**Reworking a minibinder for a bacterial GAF domain, mutation by mutation**

The target is a GAF domain-containing protein from Bacteria.

Target sequence: MELNAIAAHHAAITQKLNQIATDSGLHSLLVMQSMPNEMVVFAANTQEIYSPGDAGPKSNQAGCHELYCERVIDTNQPLLVGDARTDAEWQGNEDLVKFDLGTYYGVPIHCQGQAVGTVCALNRSPVDFHQGRPSVVEQIDALRAEIEALLHQESAR

The starting design is a minibinder of 83 residues: SDEDYAELYRYIRKKVLAQVDNGPKLKEVKKIYDEFQELAAELLKEPPSPIALEILENIYILFDNVLEDAEEIERKEKGESNN

Predicted starting complex, target first:
């Protein structure tokens, strides 16, 4: 079941992303959809870089570097990048190069055992995602669980 | 090409989500669906790749969900008026 099965919940998800961004001060809070050759913004907090429907090509496209969310999809594991500027693996990453977004935390959204998308946060400056009550990690995990529950409800129909 | 289908998806998705965020009107969502079908018909003059078919499947899932939601909203409005 793909994220488009819960598109009717887009406004509610956007509201939660905005709340996390406001409470944490982080630049971007996103739900990303995994498509065959690109990552597509499913939902985003209000900021100037990402809007729903924007897309970044995956590294299976010629000349394209691995995206942060691409790694999350492919490994099916959370990813924490403290500062991509100090990590040779992320050289050429478009979010880093174009937008100076070198700090990332993201988790996979599962549907029927497959990673179909991510919930993630990006920031220009390094941050401690475990700081706070609730922390950003906890809030992102809670949102992922809510999204997975909606997907499960749609697959049962 | 696969990129043409990806561009179609991004275009259609942007229009559909604008409707969802403003309370989807069934008539307006159906207009977007008709536009999608016209654009897809042009691309389908050539046989689609497996990737293109996966993209198309995702677009149909989007419409299935949003049309169902818009239909339910319209039924509730008519049911409340009739009751």
């Amino acid at each position: 079941m793909e994220l488009n099965a819960i598109a009717a919940h887009h406004a509610a998800i956007t509201q939660k992303l905005n709340q996390i961004a406001t409470d944490s001060g982080l630049h971007s809070l996103l739900v990303m959809q995994s498509m065959p050759n690109e990552m597509v913004v499913f939902a985003a907090n209000t900021q100037e870089i990402y809007s729903p429907g924007d897309a970044g090509p995956k590294s299976n496209q010629a000349g394209c570097h691995e995206l942060y969310c691409e790694r999350v999809i492919d490994t099916n594991q959370p990813l924490l990048v403290g500062d991509a500027r100090t990590d040779a693996e992320w050289q050429g990453n478009e979010d880093l190069v174009k937008f100076d977004l070198g700090t990332y935390y993201g988790v996979p959204i599962h549907c029927q055992g497959q990673a179909v998308g991510t919930v993630c946060a990006l920031n220009r400056s390094p941050v401690d995602f475990h700081q706070g009550r609730p922390s950003v990690v906890e809030q992102i995990d809670a949102l992922r669980a809510e999204i997975e529950a909606l997907l499960h409800q749609e697959s049962a129909r | 090409s696969d990129e043409d289908y990806a561009e179609l998806y991004r275009y259609i998705r942007k229009k559909v989500l604008a409707q969802v965020d403003n309370g989807p009107k069934l008539k307006e969502v159906k207009k977007i669906y008709d536009e999608f079908q016209e654009l897809a018909a042009e691309l389908l003059k050539e046989p689609p790749s497996p990737i293109a078919l996966e993209i198309l499947e995702n677009i149909y899932i989007l419409f299935d969900n949003v049309l169902e939601d818009a239909e339910e909203i319209e039924r509730k409005e008519k049911g409340e008026s009739n009751n």

Every structure and every binding outcome described here is computed; nothing has been measured.

The first mutant carries Y9->L/R10->K/E68->S. In the parent, Y9 and R10 sit on the binder's helix 1. Y9 hydrogen-bonds to the target's N4 and Q33 and lies against M35 and V40, while R10 forms a salt bridge with the target's E38. E68, on helix 3, pairs with the target's R157. Against the target, Y9->L/R10->K/E68->S is predicted to make for a much worse binder, and the parent stays. The model gives no clear pose for the mutant. Losing the tyrosine's hydrogen bonds and the E68 charge pair may both hurt, but the three mutations can't be separated.

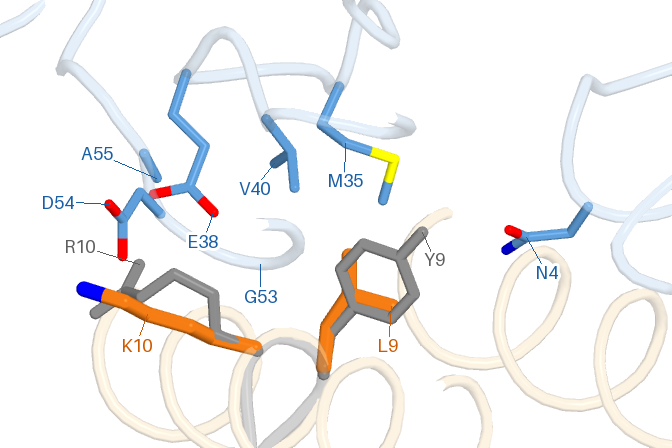
Y9->L and R10->K in close-up, with the old side chains gray, the new ones orange and the target's residues, including N4, M35, E38 and V40, blue, the mutant being laid onto the earlier design's pose. Each close-up shows one of several predicted models, with close polar atoms joined by dashes; the text follows the consensus of the predictions, so the two can differ.

Here L17->F is examined. L17 is on helix 1, where it touches only H10 on a helix of the target. Predicted binding is enhanced by the change, and F17 joins the parent. The phenylalanine still meets H10 and now also reaches the target's A7 and F42. A larger, aromatic side chain probably covers more of this mostly nonpolar patch.

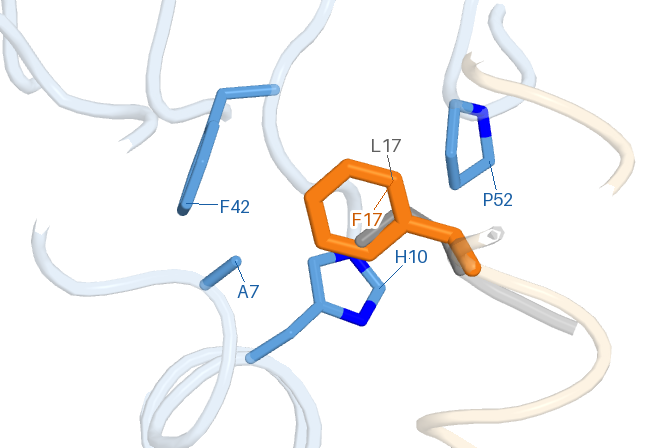
L17->F in close-up, with the target's A7, H10, F42 and P52.

The same position changes again with F17->N, which swaps the ring touching A7, H10 and F42 for a small polar amide. It would seem that F17->N leaves predicted affinity for the target much lower, so F17 stays. The mutant has no clear modelled pose, so there are no new contacts to explain the drop. Loss of the ring's nonpolar surface is a possible cause in this parent.

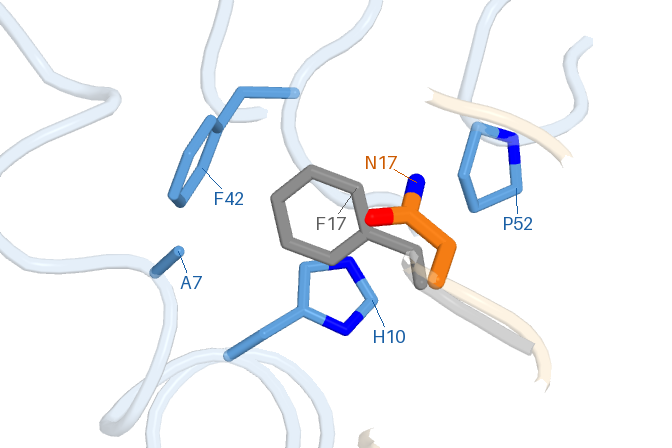
F17->N laid onto the earlier design's pose, with the target's A7, H10, F42 and P52.

On helix 3, I61 rests against the target's N4 and A5. The mutation I61->E puts a negative charge there. Summary for I61->E: a neutral change, by prediction, and the parent is kept. E61 touches M1, E2, N4 and A5, and its side chain hydrogen-bonds to the backbone of E2 and A5. Those polar contacts may make up for the lost greasy surface, even with the target's acidic E2 nearby.

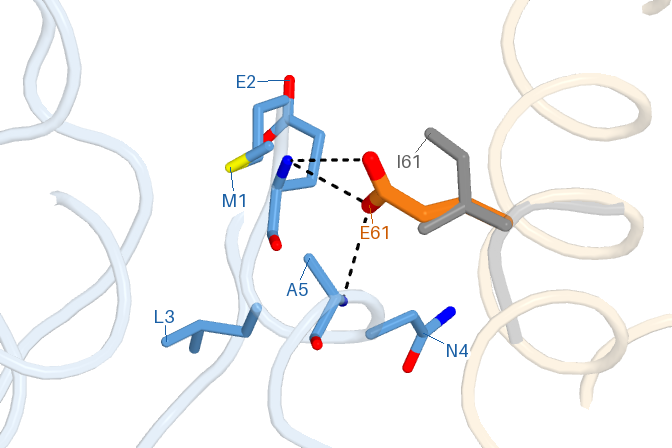
I61->E in close-up, with the target's M1, E2, L3, N4 and A5.

A6 is near the start of helix 1 and has only slight contact with the target's E38. The mutation A6->R offers that acid a positive charge. Against the target, A6->R makes for a much worse binder in the prediction, and the parent stays. The expected salt bridge with E38 does form. Yet Y9 loses its packing against N4 and Q33, and R10 loses its packing against E38. The bulky arginine may disturb its neighbors more than its new charge pair helps.

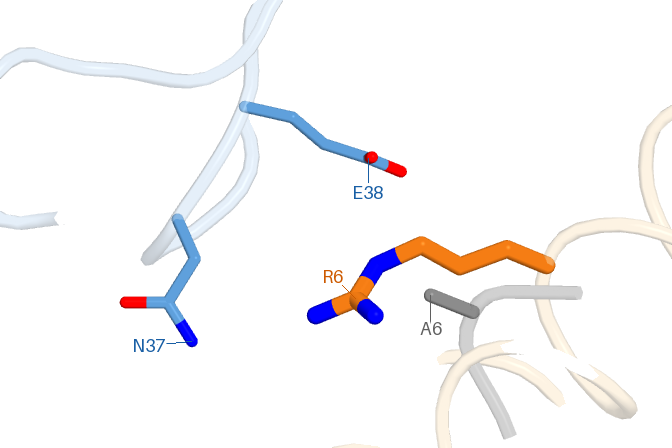
A6->R in close-up, with the target's N37 and E38.

Here N58->Q is examined. N58, on helix 3, lies against the target's E2 and M35, and its backbone hydrogen-bonds to N4. Predicted binding is diminished by the mutation, and N58 remains. Q58 keeps all of those contacts and adds side-chain hydrogen bonds to N4 and Q33. Some packing by Y9, R13 and I55 is lost, but K14 gains a salt bridge with the target's D54. The contacts don't clearly explain the worse result.

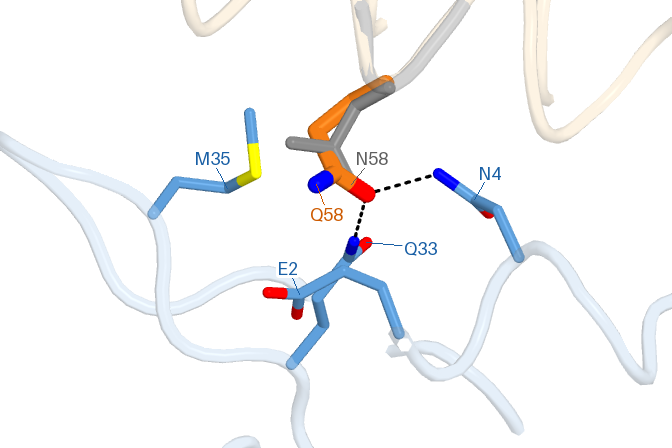
N58->Q in close-up, with the target's E2, N4, Q33 and M35.

R13, on helix 1, hydrogen-bonds to the backbone of the target's V41 and F42 and lies against F42, P52 and G53. The mutation R13->M gives up the charge and those hydrogen bonds. It would seem that R13->M leaves predicted affinity for the target higher, and M13 is carried forward. The methionine sits against V40, F42 and G53, while K14 next door forms a salt bridge with D54. A flexible, nonpolar side chain probably suits V40 and F42 better than a charged one.

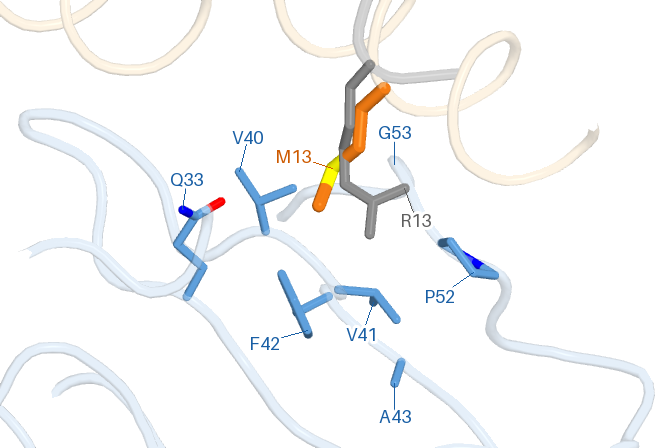
R13->M in close-up, with the target's Q33, V40, V41, F42, A43, P52 and G53.

D21, toward the end of helix 1, hydrogen-bonds to the target's H10. The mutation D21->N keeps nearly the same shape but removes the negative charge. Summary for D21->N: a neutral change, as predicted, so D21 stays. N21 keeps the hydrogen bond to H10, though M13 loses its packing against V40 and G53. The full charge seems not to be essential here, since an amide can also hydrogen-bond.

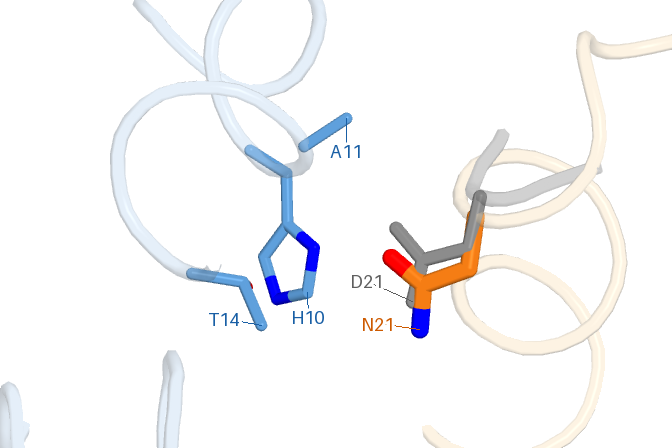
D21->N in close-up, with the target's H10, A11 and T14.

D2, at the very start of helix 1, only grazes the target's N37. The mutation D2->V replaces its charge with a small greasy side chain. Against the target, D2->V makes for an unchanged binder in the prediction, and the parent is kept. V2 only grazes N37 too. A residue with so little contact probably has little influence on binding.

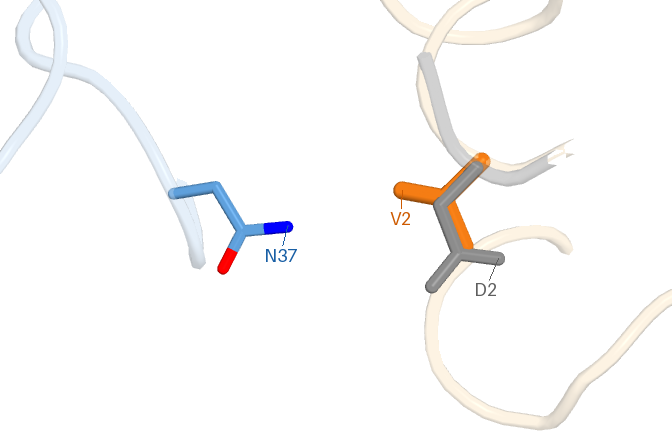
D2->V in close-up, with the target's N37.

Here F17->S is examined. In the current parent, with M13 beside it on helix 1, F17 touches the target's A7, H10, F42 and P52. Predicted binding is unaffected by the mutation, and F17 stays. S17 touches only H10 and P52. D21 and V20 pick up contacts with A11 and A8, which may compensate. F17->N fared far worse, but it was tried with R13 in place, so the two results can't be compared directly.

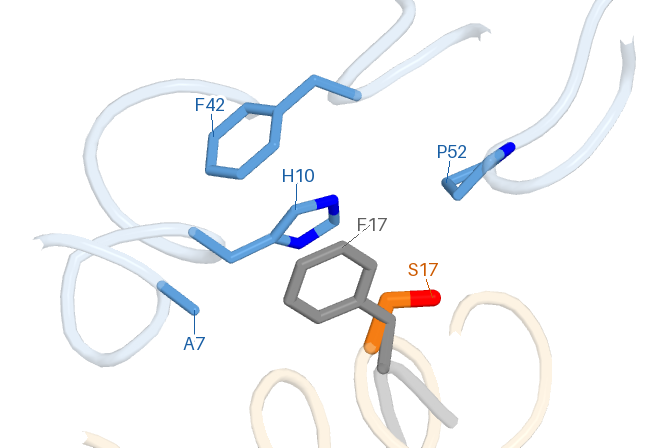
F17->S in close-up, with the target's A7, H10, F42 and P52.

N65, on helix 3, hydrogen-bonds to the backbone of the target's A5, A7 and A8 and lies against A5 and I6. The mutation N65->M trades that polar group for a longer, greasy one. It would seem that N65->M leaves predicted affinity for the target where it was, and the parent is kept. M65 touches only A5. Its nonpolar surface may offset the lost hydrogen bonds, although the contact list looks poorer.

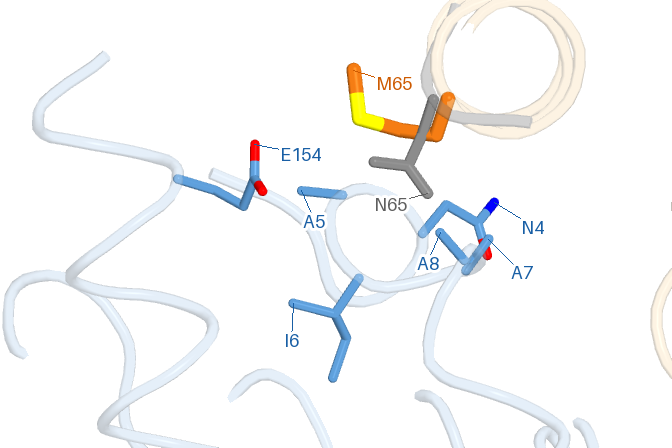
N65->M in close-up, with the target's N4, A5, I6, A7, A8 and E154.

The next mutant combines P24->A/L39->K/I61->E. P24, in a loop, and L39, on helix 2, have no steady contact with the target, while I61 again rests against N4 and A5. Summary for P24->A/L39->K/I61->E: a predicted improvement, and all three mutations are carried forward. E61 again touches M1, E2, N4 and A5 and hydrogen-bonds to the backbone of E2 and A5. A24 and K39 still touch nothing steadily. I61->E alone was neutral in an earlier parent, so the gain can't be assigned to any one mutation.

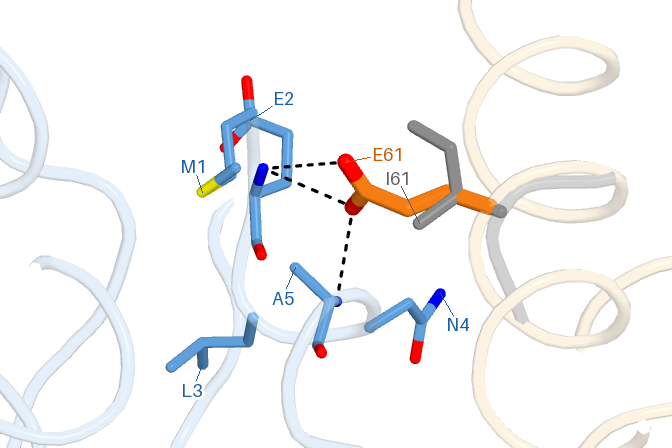
I61->E in close-up, with the target's M1, E2, L3, N4 and A5.

The mutant D21->G/L62->K/N65->A changes three contact residues. D21 hydrogen-bonds to H10 and to the backbone of A11, L62 on helix 3 lies against N4, and N65 holds the backbone of A5, A7 and A8. Against the target, D21->G/L62->K/N65->A makes for a much worse binder by prediction, and the parent stays. No clear pose emerges. Two polar side chains are lost and a charge replaces a greasy leucine, which may add up, but none of the three can be blamed alone.

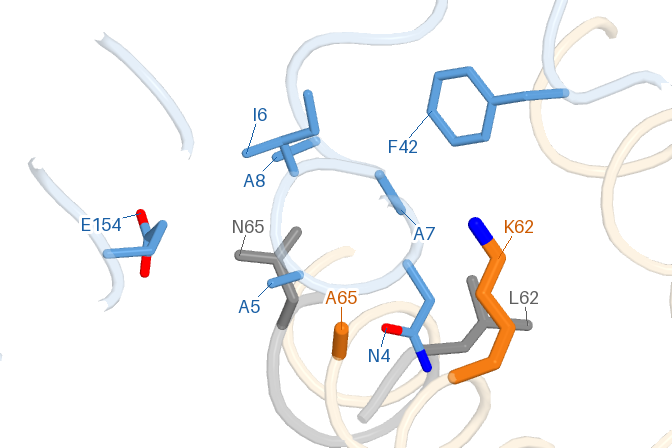
N65->A and L62->K in close-up, with the target's N4, A5, I6, A7, A8, F42 and E154.

Here N58->E is examined. N58 lies against E2 and M35, its backbone hydrogen-bonds to N4, and its side chain hydrogen-bonds to Q33. Predicted binding is unaffected by the mutation, and N58 is kept. E58 still touches E2 and M35 and hydrogen-bonds to N4 and Q33, but it brings a like charge close to E2. The kept hydrogen bonds may balance that repulsion.

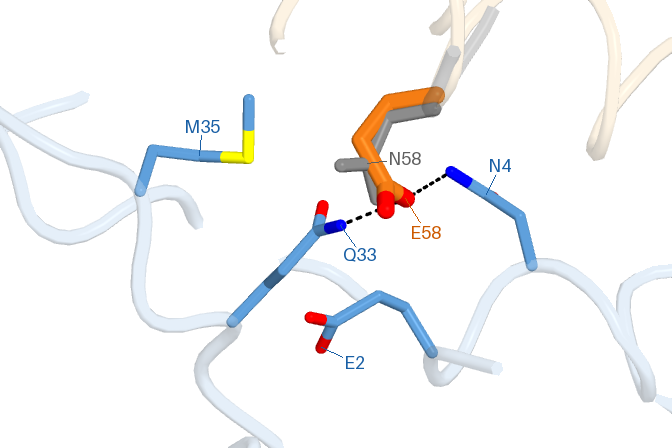
N58->E in close-up, with the target's E2, N4, Q33 and M35.

F17, touching A7, H10 and F42, is replaced once more, this time by F17->M. It would seem that F17->M leaves predicted affinity for the target where it was, so the parent stays. M17 keeps all three contacts and adds P52, while M13 loses its packing against V40. Methionine is also large and nonpolar, which probably lets it stand in for the ring.

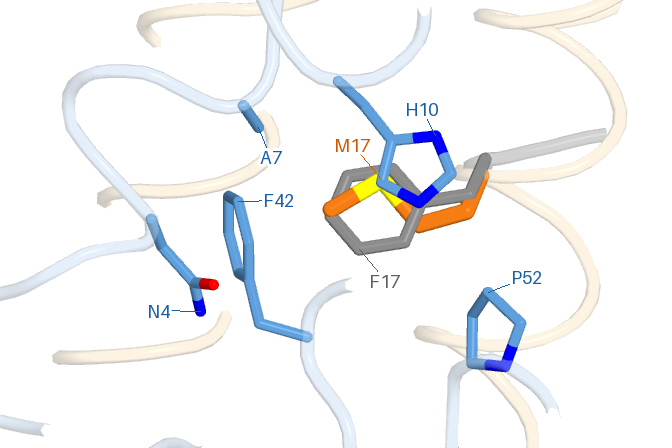
F17->M in close-up, with the target's N4, A7, H10, F42 and P52.

At N65, which hydrogen-bonds to the backbone of A5, A7 and A8, the mutation N65->V brings in a compact greasy side chain. Summary for N65->V: a neutral change in the prediction, and N65 stays. V65 lies against A5, A7 and A8 but makes no hydrogen bonds. As with methionine, nonpolar contact may make up for their loss.

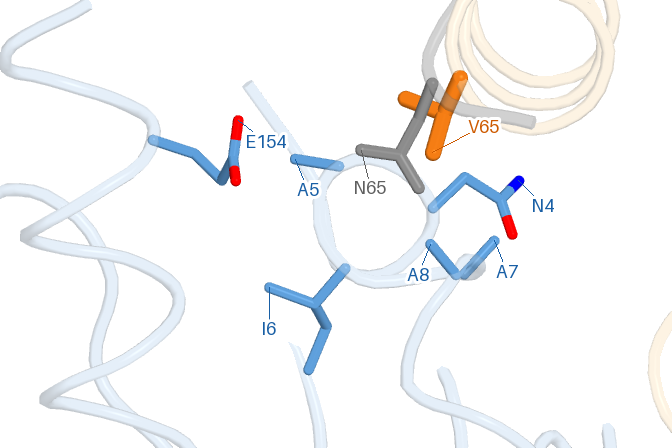
N65->V in close-up, with the target's N4, A5, I6, A7, A8 and E154.

The best design is therefore the parent that came out of P24->A/L39->K/I61->E, which also carries L17->F and R13->M. It is predicted to bind far better than the starting design.

Final sequence: SDEDYAELYRYIMKKVFAQVDNGAKLKEVKKIYDEFQEKAAELLKEPPSPIALEILENIYELFDNVLEDAEEIERKEKGESNN

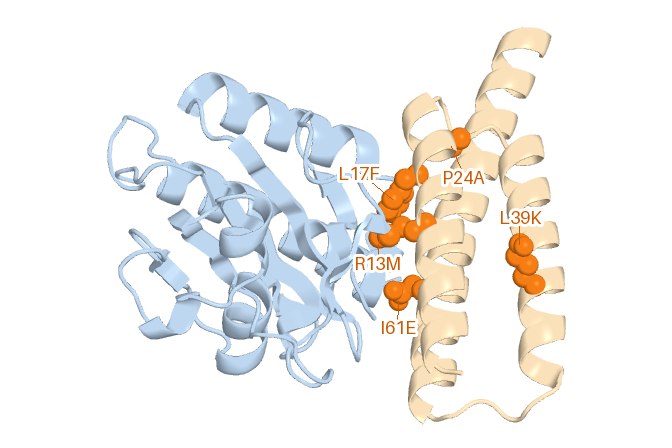
The whole final complex, with the target pale blue, the binder pale orange and the side chains that differ from the start shown as orange spheres.

What the predictions favor for this target is a binder that lays two helices across it. On helix 1, position 13 does better with a flexible nonpolar side chain than with arginine, facing V40 and F42. Position 17 favors phenylalanine over leucine, and methionine serves about as well; serine was also tolerated, but asparagine did badly in the earlier parent. Position 21 needs a hydrogen-bonding side chain at most, since asparagine matches aspartate. Position 6 is best left small, even with E38 in reach.

On helix 3, position 61 accepts either isoleucine or glutamate, and position 65 accepts asparagine, methionine or valine. Position 58 suits asparagine or glutamate, while glutamine is predicted to be worse for reasons the contacts don't show. Y9, R10 and E68 are best kept together, as are D21, L62 and N65, because changing either set at once is costly, though which member matters most is unknown. The broader caution is that an added salt bridge or hydrogen bond doesn't guarantee a better prediction: A6->R and N58->Q both gained such contacts and still fell behind.